The target is a MIP18 family-like domain-containing protein.

Target sequence: MQFVEHVTVLRDCNAIVIPAGITVTLNKGREVVITQALGGSYTVNDNGQLLRVASQDADALGKADIAKNESKAEFGKENGVNLVRIYEQLSTCYDPEIPINIVELGLVYDVNCYELLDGRHHIRITMTLTSAGCGMGTVLAEDIREKCLNVPNVDVIEVIFVYDPPWEQDMMSEAAKLQLGLL

Starting minibinder sequence: MSERDRRALIRLSRRMLRRRFGDPVLIEERDNSVVFRLESGSRVEAELMTDPRLFQTGKYIRYHNL

The predicted pose of the binder on its target:
């Protein structure tokens, strides 16, 4: 699906250059073209450069943050899933070979909440493993499911392992890199 | 989409949008989606999606800013 929508940036926000992955500032007043909107995040064309704007910064493009529940759930909303709580649970799950939680390791690529047509919530966690041949994936997935099902309003947890892009050490948080002596 | 699915789509999406953005106004019904106008003036499309891997019927709501 392809958009062509011209917008003026309403406030400074961070954006990620595609495909390089470098963070830049998308400044207030820039005129950009939205070319894609998926899961509440936006791809914009800024004078030939493709940038990804996170859902939390959708207002910078004049858009409502409708794809994620996380900000609203921080205020105790009963009908949504608090994605911050999901990430808290994921931060208690550990890689079997590296004593760092899977969030700090950068193994969690995405967390999506699907509002089913019966009003239930299905959470899809897309993640990887530090090596493609690790046999501990099913044990980790069960740990994730058990913990994330404790988050209010979560009805179903689906853990999907992907291997593209392959995990690499640069995906770790700065704190994790320091803890392991890699900086 | 079926009339039952359309009613569910409208009911659930209106409730979600109202909770977050104030009273939405239904302004358009499409073959597989509906469009609301928010109090801000923004337009949001709520689309009925199907993914057979999802729980039960696999039907879910996806929102698009227009």
């Amino acid at each position: 699906m392809q958009f062509v929508e011209h917008v003026t940036v309403l406030r400074d926000c961070n954006a990620i250059v595609i495909p390089a992955g470098i963070t830049v500032t998308l400044n207030k007043g820039r005129e950009v073209v939205i070319t894609q909107a998926l899961g509440g995040s936006y791809t914009v064309n800024d004078n030939g450069q493709l940038l990804r704007v996170a859902s939390q910064d959708a207002d910078a493009l004049g858009k409502a943050d409708i794809a994620k529940n996380e900000s609203k759930a921080e205020f105790g909303k009963e009908n949504g899933v608090n994605l911050v709580r999901i990430y808290e649970q994921l931060s208690t799950c550990y890689d079997p070979e590296i004593p760092i939680n899977i969030v700090e390791l950068g193994l969690v690529y995405d967390v999506n909440c699907y509002e089913l047509l019966d009003g239930r919530h299905h959470i899809r966690i897309t993640m990887t493993l530090t090596s493609a041949g690790c046999g501990m994936g099913t044990v980790l997935a069960e740990d994730i499911r058990e913990k994330c099902l404790n988050v209010p309003n979560v009805d179903v947890i689906e853990v999907i392992f992907v291997y593209d892009p392959p995990w690499e050490q640069d995906m770790m948080s700065e704190a994790a890199k320091l803890q392991l002596g890699l900086l | 989409m079926s009339e039952r699915d359309r009613r569910a789509l409208i009911r659930l999406s209106r409730r979600m949008l109202r909770r977050r953005f104030g009273d939405p106004v239904l302004i358009e019904e499409r073959d597989n989606s509906v469009v609301f106008r928010l109090e801000s003036g923004s337009r949001v499309e709520a689309e009925l999606m199907t993914d057979p891997r999802l729980f039960q019927t696999g039907k879910y709501i996806r929102y698009h800013n227009l």

All structures and binding effects described here are computed rather than measured.

Q: Binder A8, in the first helix, rests against target L117. Would you expect A8→E to destabilise the complex?

A: Yes, the complex is predicted to be less stable, and the parent sequence stays. No reliable pose emerges, but a negative charge may be poorly tolerated here.

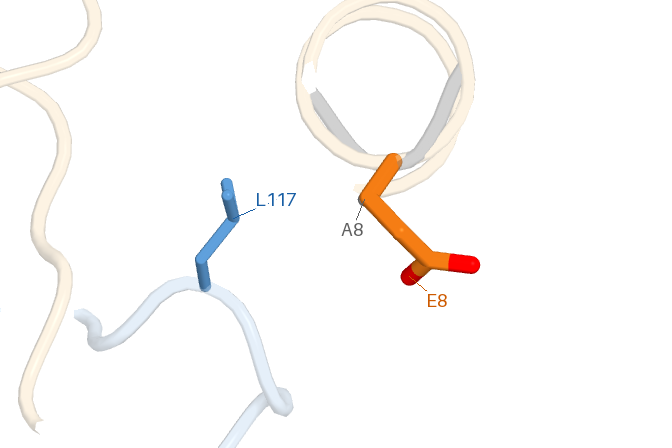
A8→E overlaid on the parent pose near target L117, with the old side chain gray, the new one orange and target residues blue. In every panel, a dashed line is a polar contact in that particular model; the description keeps to bonds found in a majority of the models.

Q: Binder L9, next along the helix, only grazes target L117. Is L9→R likely to make the binder stickier?

A: No, it is predicted to be less sticky, and the change is dropped. The candidate's placement is uncertain, though a long, charged side chain may be a poor neighbour for the target's leucine.

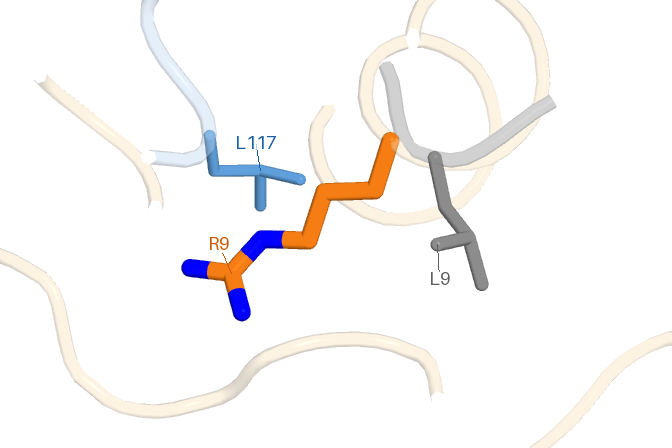
L9→R overlaid on the parent pose, beside target L117.

Q: Binder loop residue R53 lies near another positive charge, target R124. Imagine a candidate differing only by R53→V. How would its affinity compare?

A: Predicted affinity is lower, so R53 stays. No dependable pose is found, and the parent's contacts do not explain why removing an apparent repulsion hurts.

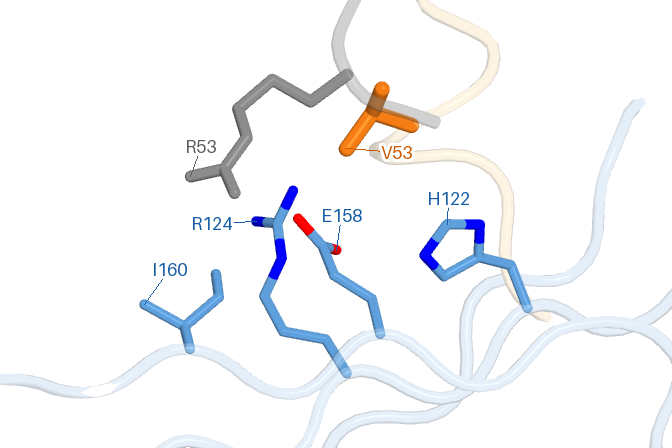
R53→V overlaid on the parent pose, with target H122, R124, E158 and I160.

Q: Binder L12, in the first helix, lies against target L117 and G119. Is L12→Q expected to enhance or reduce affinity?

A: It is expected to enhance it, and the change enters the parent sequence. Q12 keeps both contacts and adds a hydrogen bond to target E115, which leucine's side chain cannot make and which may explain the gain. Binder L9 also settles against target L117, while binder R20 and F21 lose contacts with target I66.

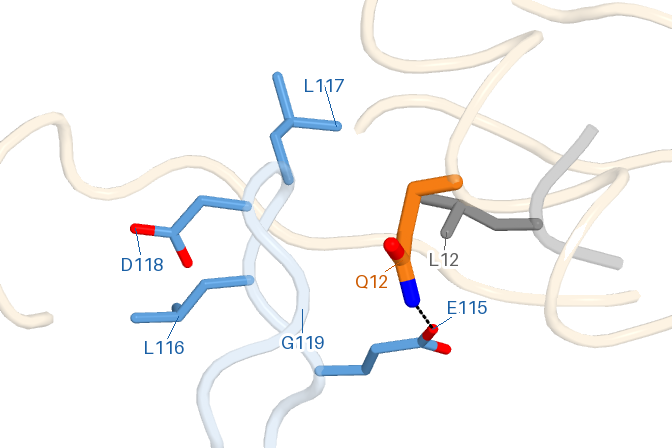
L12→Q with target E115, L117 and G119.

Q: One helical turn further on, binder M16 brushes target E115. Is the effect of M16→S on affinity positive, negative or null?

A: The predicted effect is positive, and S16 is carried forward. Its hydroxyl hydrogen-bonds to target E115, and probably suits that carboxylate better than a greasy methionine does.

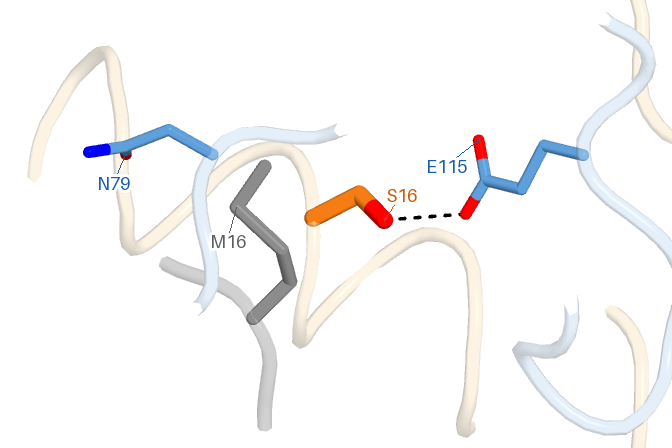
M16→S with target N79 and E115.

Q: Binder Y60, in the fourth strand, leans on target Y114 and L116. Would you expect Y60→V to destabilise the complex?

A: Yes, the modelled complex is greatly destabilised, so Y60 stays. V60 reaches target Y114 but not L116. Binder L54 and F55 also lose target L116, and binder Q12 stops packing against target L117. New hydrogen bonds from binder T57 to target R120 and H122 do not compensate. The large ring seems to hold a hydrophobic cluster together.

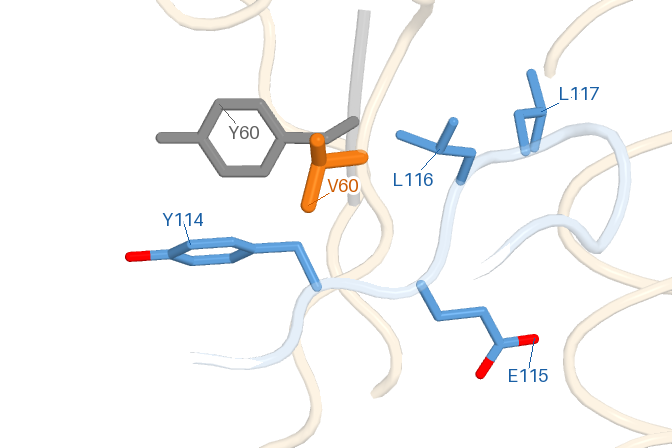
Y60→V with target Y114 through L117.

Q: Binder loop residue F55 touches target L116, R120 and V156, and its backbone hydrogen-bonds to target H122. Is F55→A likely to make the binder stickier?

A: No, predicted binding is about the same, and the parent sequence keeps F55. A55 preserves the backbone bond and the V156 contact, while binder Q56 loses its hydrogen bond to target R120. The ring apparently brings little net benefit.

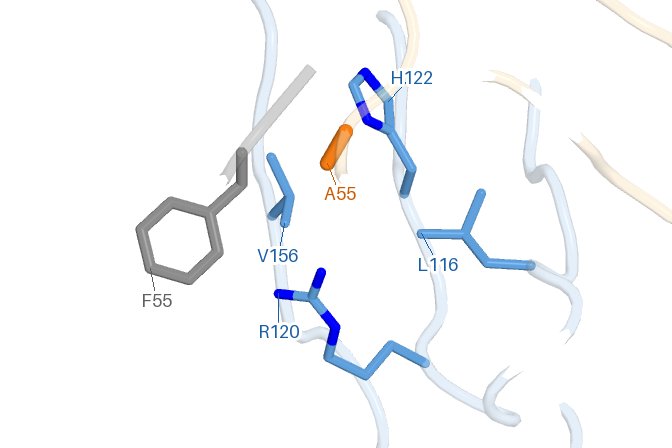
F55→A with target L116, R120, H122 and V156.

Q: Imagine a candidate differing only by Y60→M, replacing the strand residue that covers target Y114 and L116. How would its affinity compare?

A: Computed affinity is far lower, and the change is discarded. There is no trustworthy pose to inspect, but a flexible hydrophobic chain may be unable to replace a flat ring.

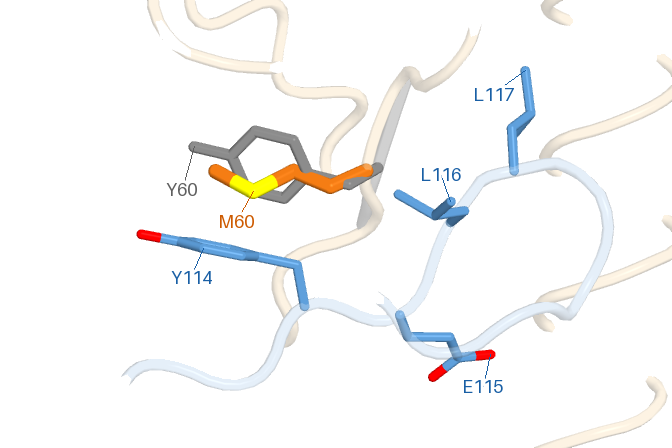
Y60→M with target Y114 through L117.

Q: Y60→T puts a small hydroxyl-bearing residue at that same contact with target Y114 and L116. Is it expected to enhance or reduce affinity?

A: It is expected to reduce it sharply, leaving the parent sequence as it is. The binding geometry is unresolved. Threonine suits strands, but presumably lacks tyrosine's reach and packing surface.

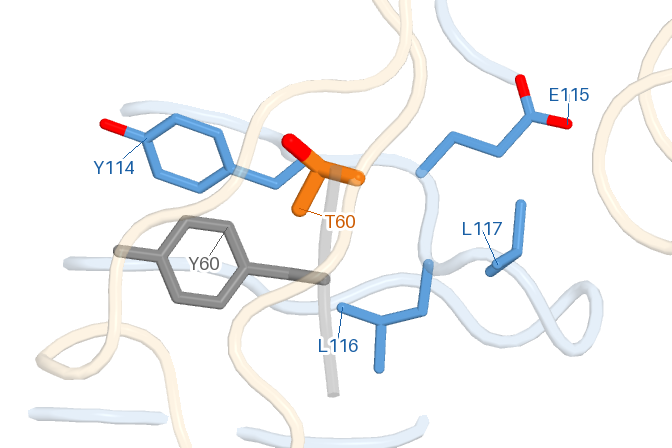
Y60→T with target Y114 through L117.

Q: Binder L9, in the first helix, now sits against target L117. Is the effect of L9→V positive, negative or null?

A: The predicted effect is roughly null, and L9 stays. V9 only skims L117 in a shifted pose. Binder L54 loses target L116, and binder K59 loses its backbone hydrogen bond with target L117. A smaller nonpolar residue seems acceptable, though it is unclear why these losses cost so little.

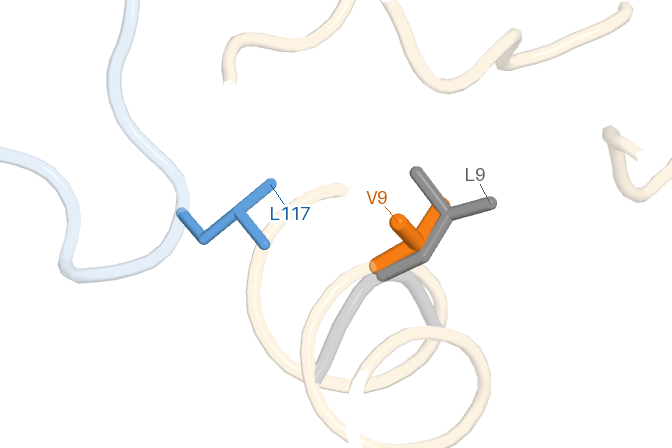
L9→V beside target L117, with the parent overlaid on the new pose.

Q: Binder loop residue L54 nestles among target Y114, L116 and H122. Would you expect L54→R to destabilise the complex?

A: Yes, destabilisation is predicted, and the change is set aside. R54 gives up those contacts and sits near the like charge of target R124. Binder F55 also loses target L116 and R120, along with its backbone bond to H122. Disrupted packing is the likely cause, perhaps compounded by repulsion.

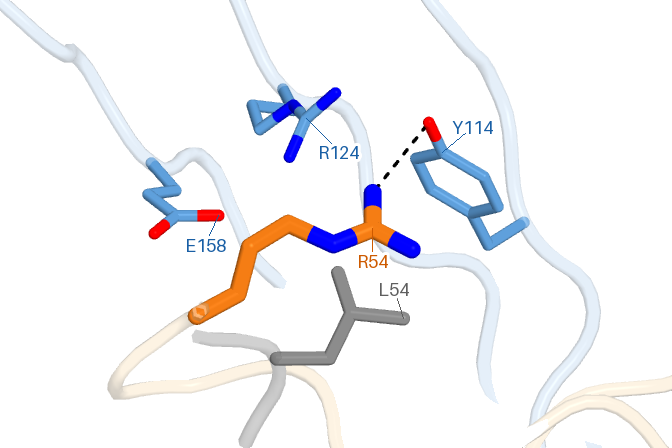
L54→R with target Y114, R124 and E158, the parent overlaid on the new pose.

Q: L54→F offers an aromatic ring where leucine meets target Y114, L116 and H122. Is it likely to make the binder stickier?

A: No, it is modelled as less sticky, so L54 remains. F54 lies against target R124 instead, and binder F55 suffers the same losses as with arginine. Shape appears to matter here as well as hydrophobicity.

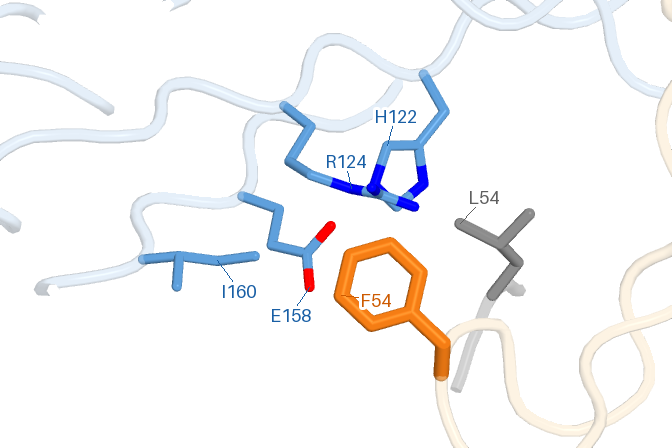
L54→F with target H122, R124, E158 and I160, the parent overlaid on the new pose.

Q: Imagine L54→Y as the only change, again beside target Y114, L116 and H122. How would affinity compare?

A: Predicted affinity is lower than for the parent sequence, which stands. The pose moves, Y54 turns to target R124, and binder F55 again loses those contacts and its backbone bond. All three replacements may be too large for leucine's niche.

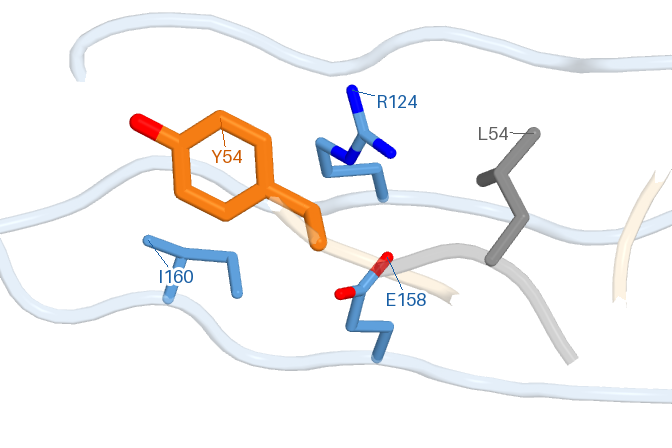
L54→Y with target R124, E158 and I160, the parent overlaid on the new pose.

Q: Back in the first helix, binder A8 contacts target L117. Is A8→K expected to enhance or reduce affinity?

A: It is expected to do neither, and A8 is retained. K8 still touches L117, plausibly through its hydrocarbon stem. This suggests glutamate's problem is its negative charge more than its size, although the parent sequences differ.

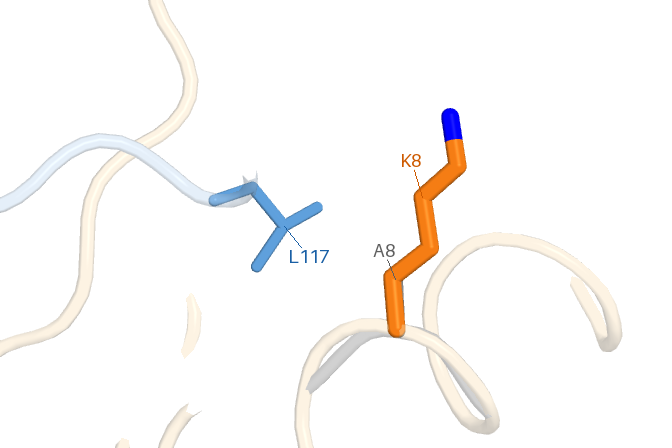
A8→K beside target L117, with the parent overlaid on the new pose.

Q: Binder F55 meets target L116, R120 and V156, with a backbone bond to H122. Is the effect of the loop change F55→P positive, negative or null?

A: The computed effect is negative, and proline is not kept. P55 touches target H122 without the hydrogen bond. The binder shifts, its L54 leaves target L116, and its K59 loses the backbone bond to target L117. Since alanine is tolerated, proline's rigid backbone and missing amide hydrogen are the likely trouble.

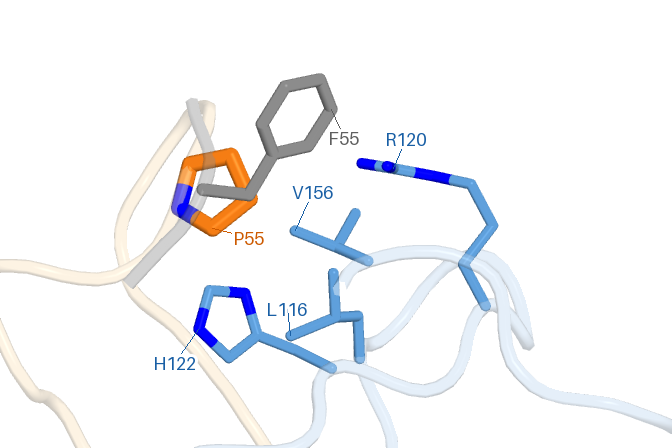
F55→P with target L116, R120, H122 and V156.

Q: Binder loop residue Q56 hydrogen-bonds to target R120. Would you expect Q56→G to destabilise the complex?

A: No, the complex is predicted to be stabilised, and G56 joins the parent sequence. It makes no lasting target contact, the pose adjusts, and binder Q12 no longer rests on target L117. The contacts do not explain the gain; glycine may let the loop adopt a less strained shape.

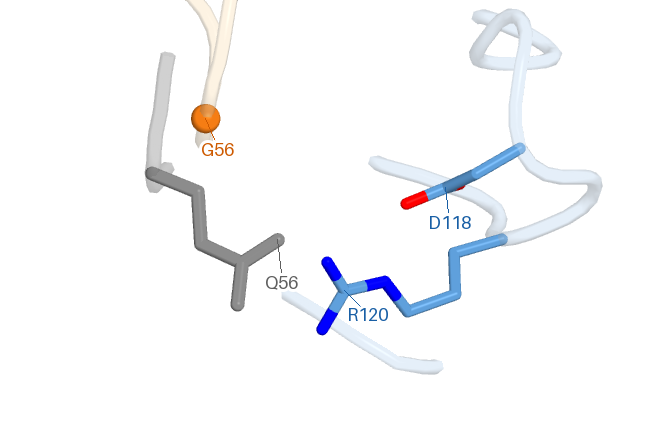
Q56→G with target D118 and R120.

Q: With G56 beside it, binder F55 still touches target L116, R120 and V156 and bonds to H122. Is F55→A likely to make this parent sequence stickier?

A: Yes, it is predicted to be stickier, and A55 is adopted. Alanine keeps the backbone bond and the V156 contact, and in the shifted pose binder R20 gains a contact with target E78. The same change is neutral beside Q56, so its benefit appears to depend on glycine, perhaps through a more adaptable loop.

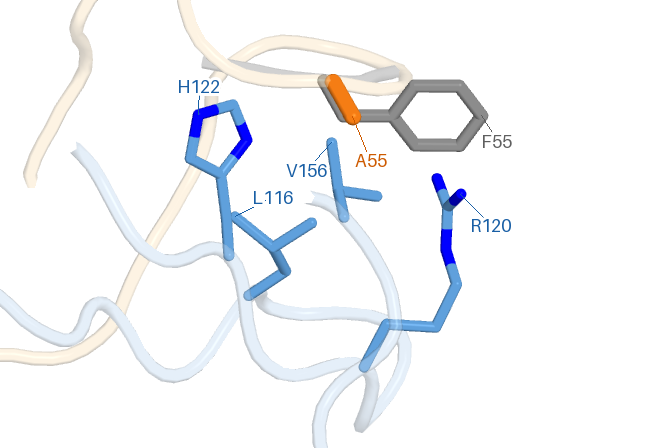
F55→A with target L116, R120, H122 and V156.

Q: Binder N65, in the fourth strand, has only glancing contact with target N69 and S71. Imagine a candidate differing only by N65→S. How would its affinity compare?

A: Predicted affinity is comparable, and N65 stays. S65 has no persistent target partner. Binder R20 loses target E78, while binder R53 loses a salt bridge to target E158 and contact with I160, suggesting these interactions add little here.

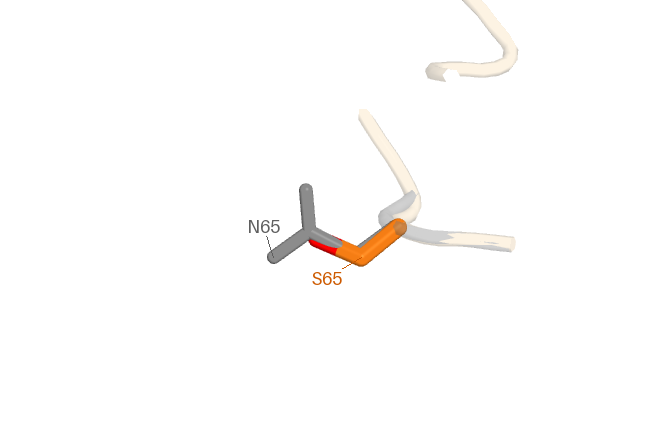
N65→S, with the parent overlaid on the new pose.

The best design overall carries L12→Q + M16→S + F55→A + Q56→G. It is predicted to bind far better than the starting sequence, with a confidently modelled interface.

Final sequence: MSERDRRALIRQSRRSLRRRFGDPVLIEERDNSVVFRLESGSRVEAELMTDPRLAGTGKYIRYHNL

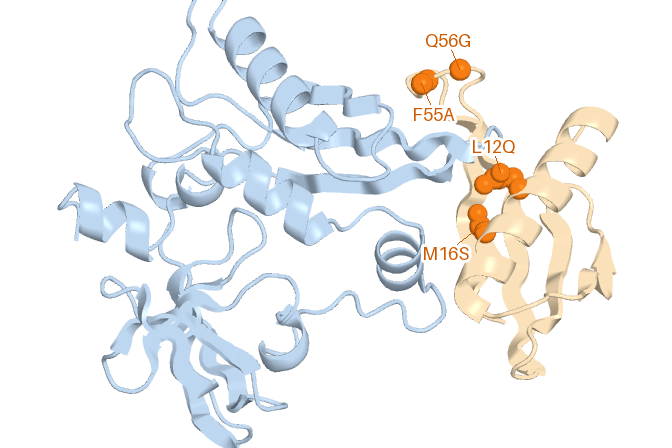
The final complex, with the target pale blue, the binder pale orange and side chains that differ from the start as orange spheres.

The predictions favor a binder that grips the target from Y114 to L117. Binder K59 and I61 pair backbone to backbone with target L117 and E115, while binder D5, A8, L9 and L48 gather around L117. Target E115 is best met with hydrogen-bond donors: binder Q12 and S16, alongside Y63.

Against target Y114 and L116, the predictions favor tyrosine at binder position 60 above all, and leucine at 54. The binder's loop does best with alanine at 55 paired with glycine at 56, keeping the backbone bond to target H122, and with arginine rather than valine at 53.

On the binder, the predictions argue against valine, methionine or threonine at 60, bulkier residues at 54, proline at 55, glutamate at 8 and arginine at 9. Lysine at 8, valine at 9 and serine at 65 are tolerated without an expected gain.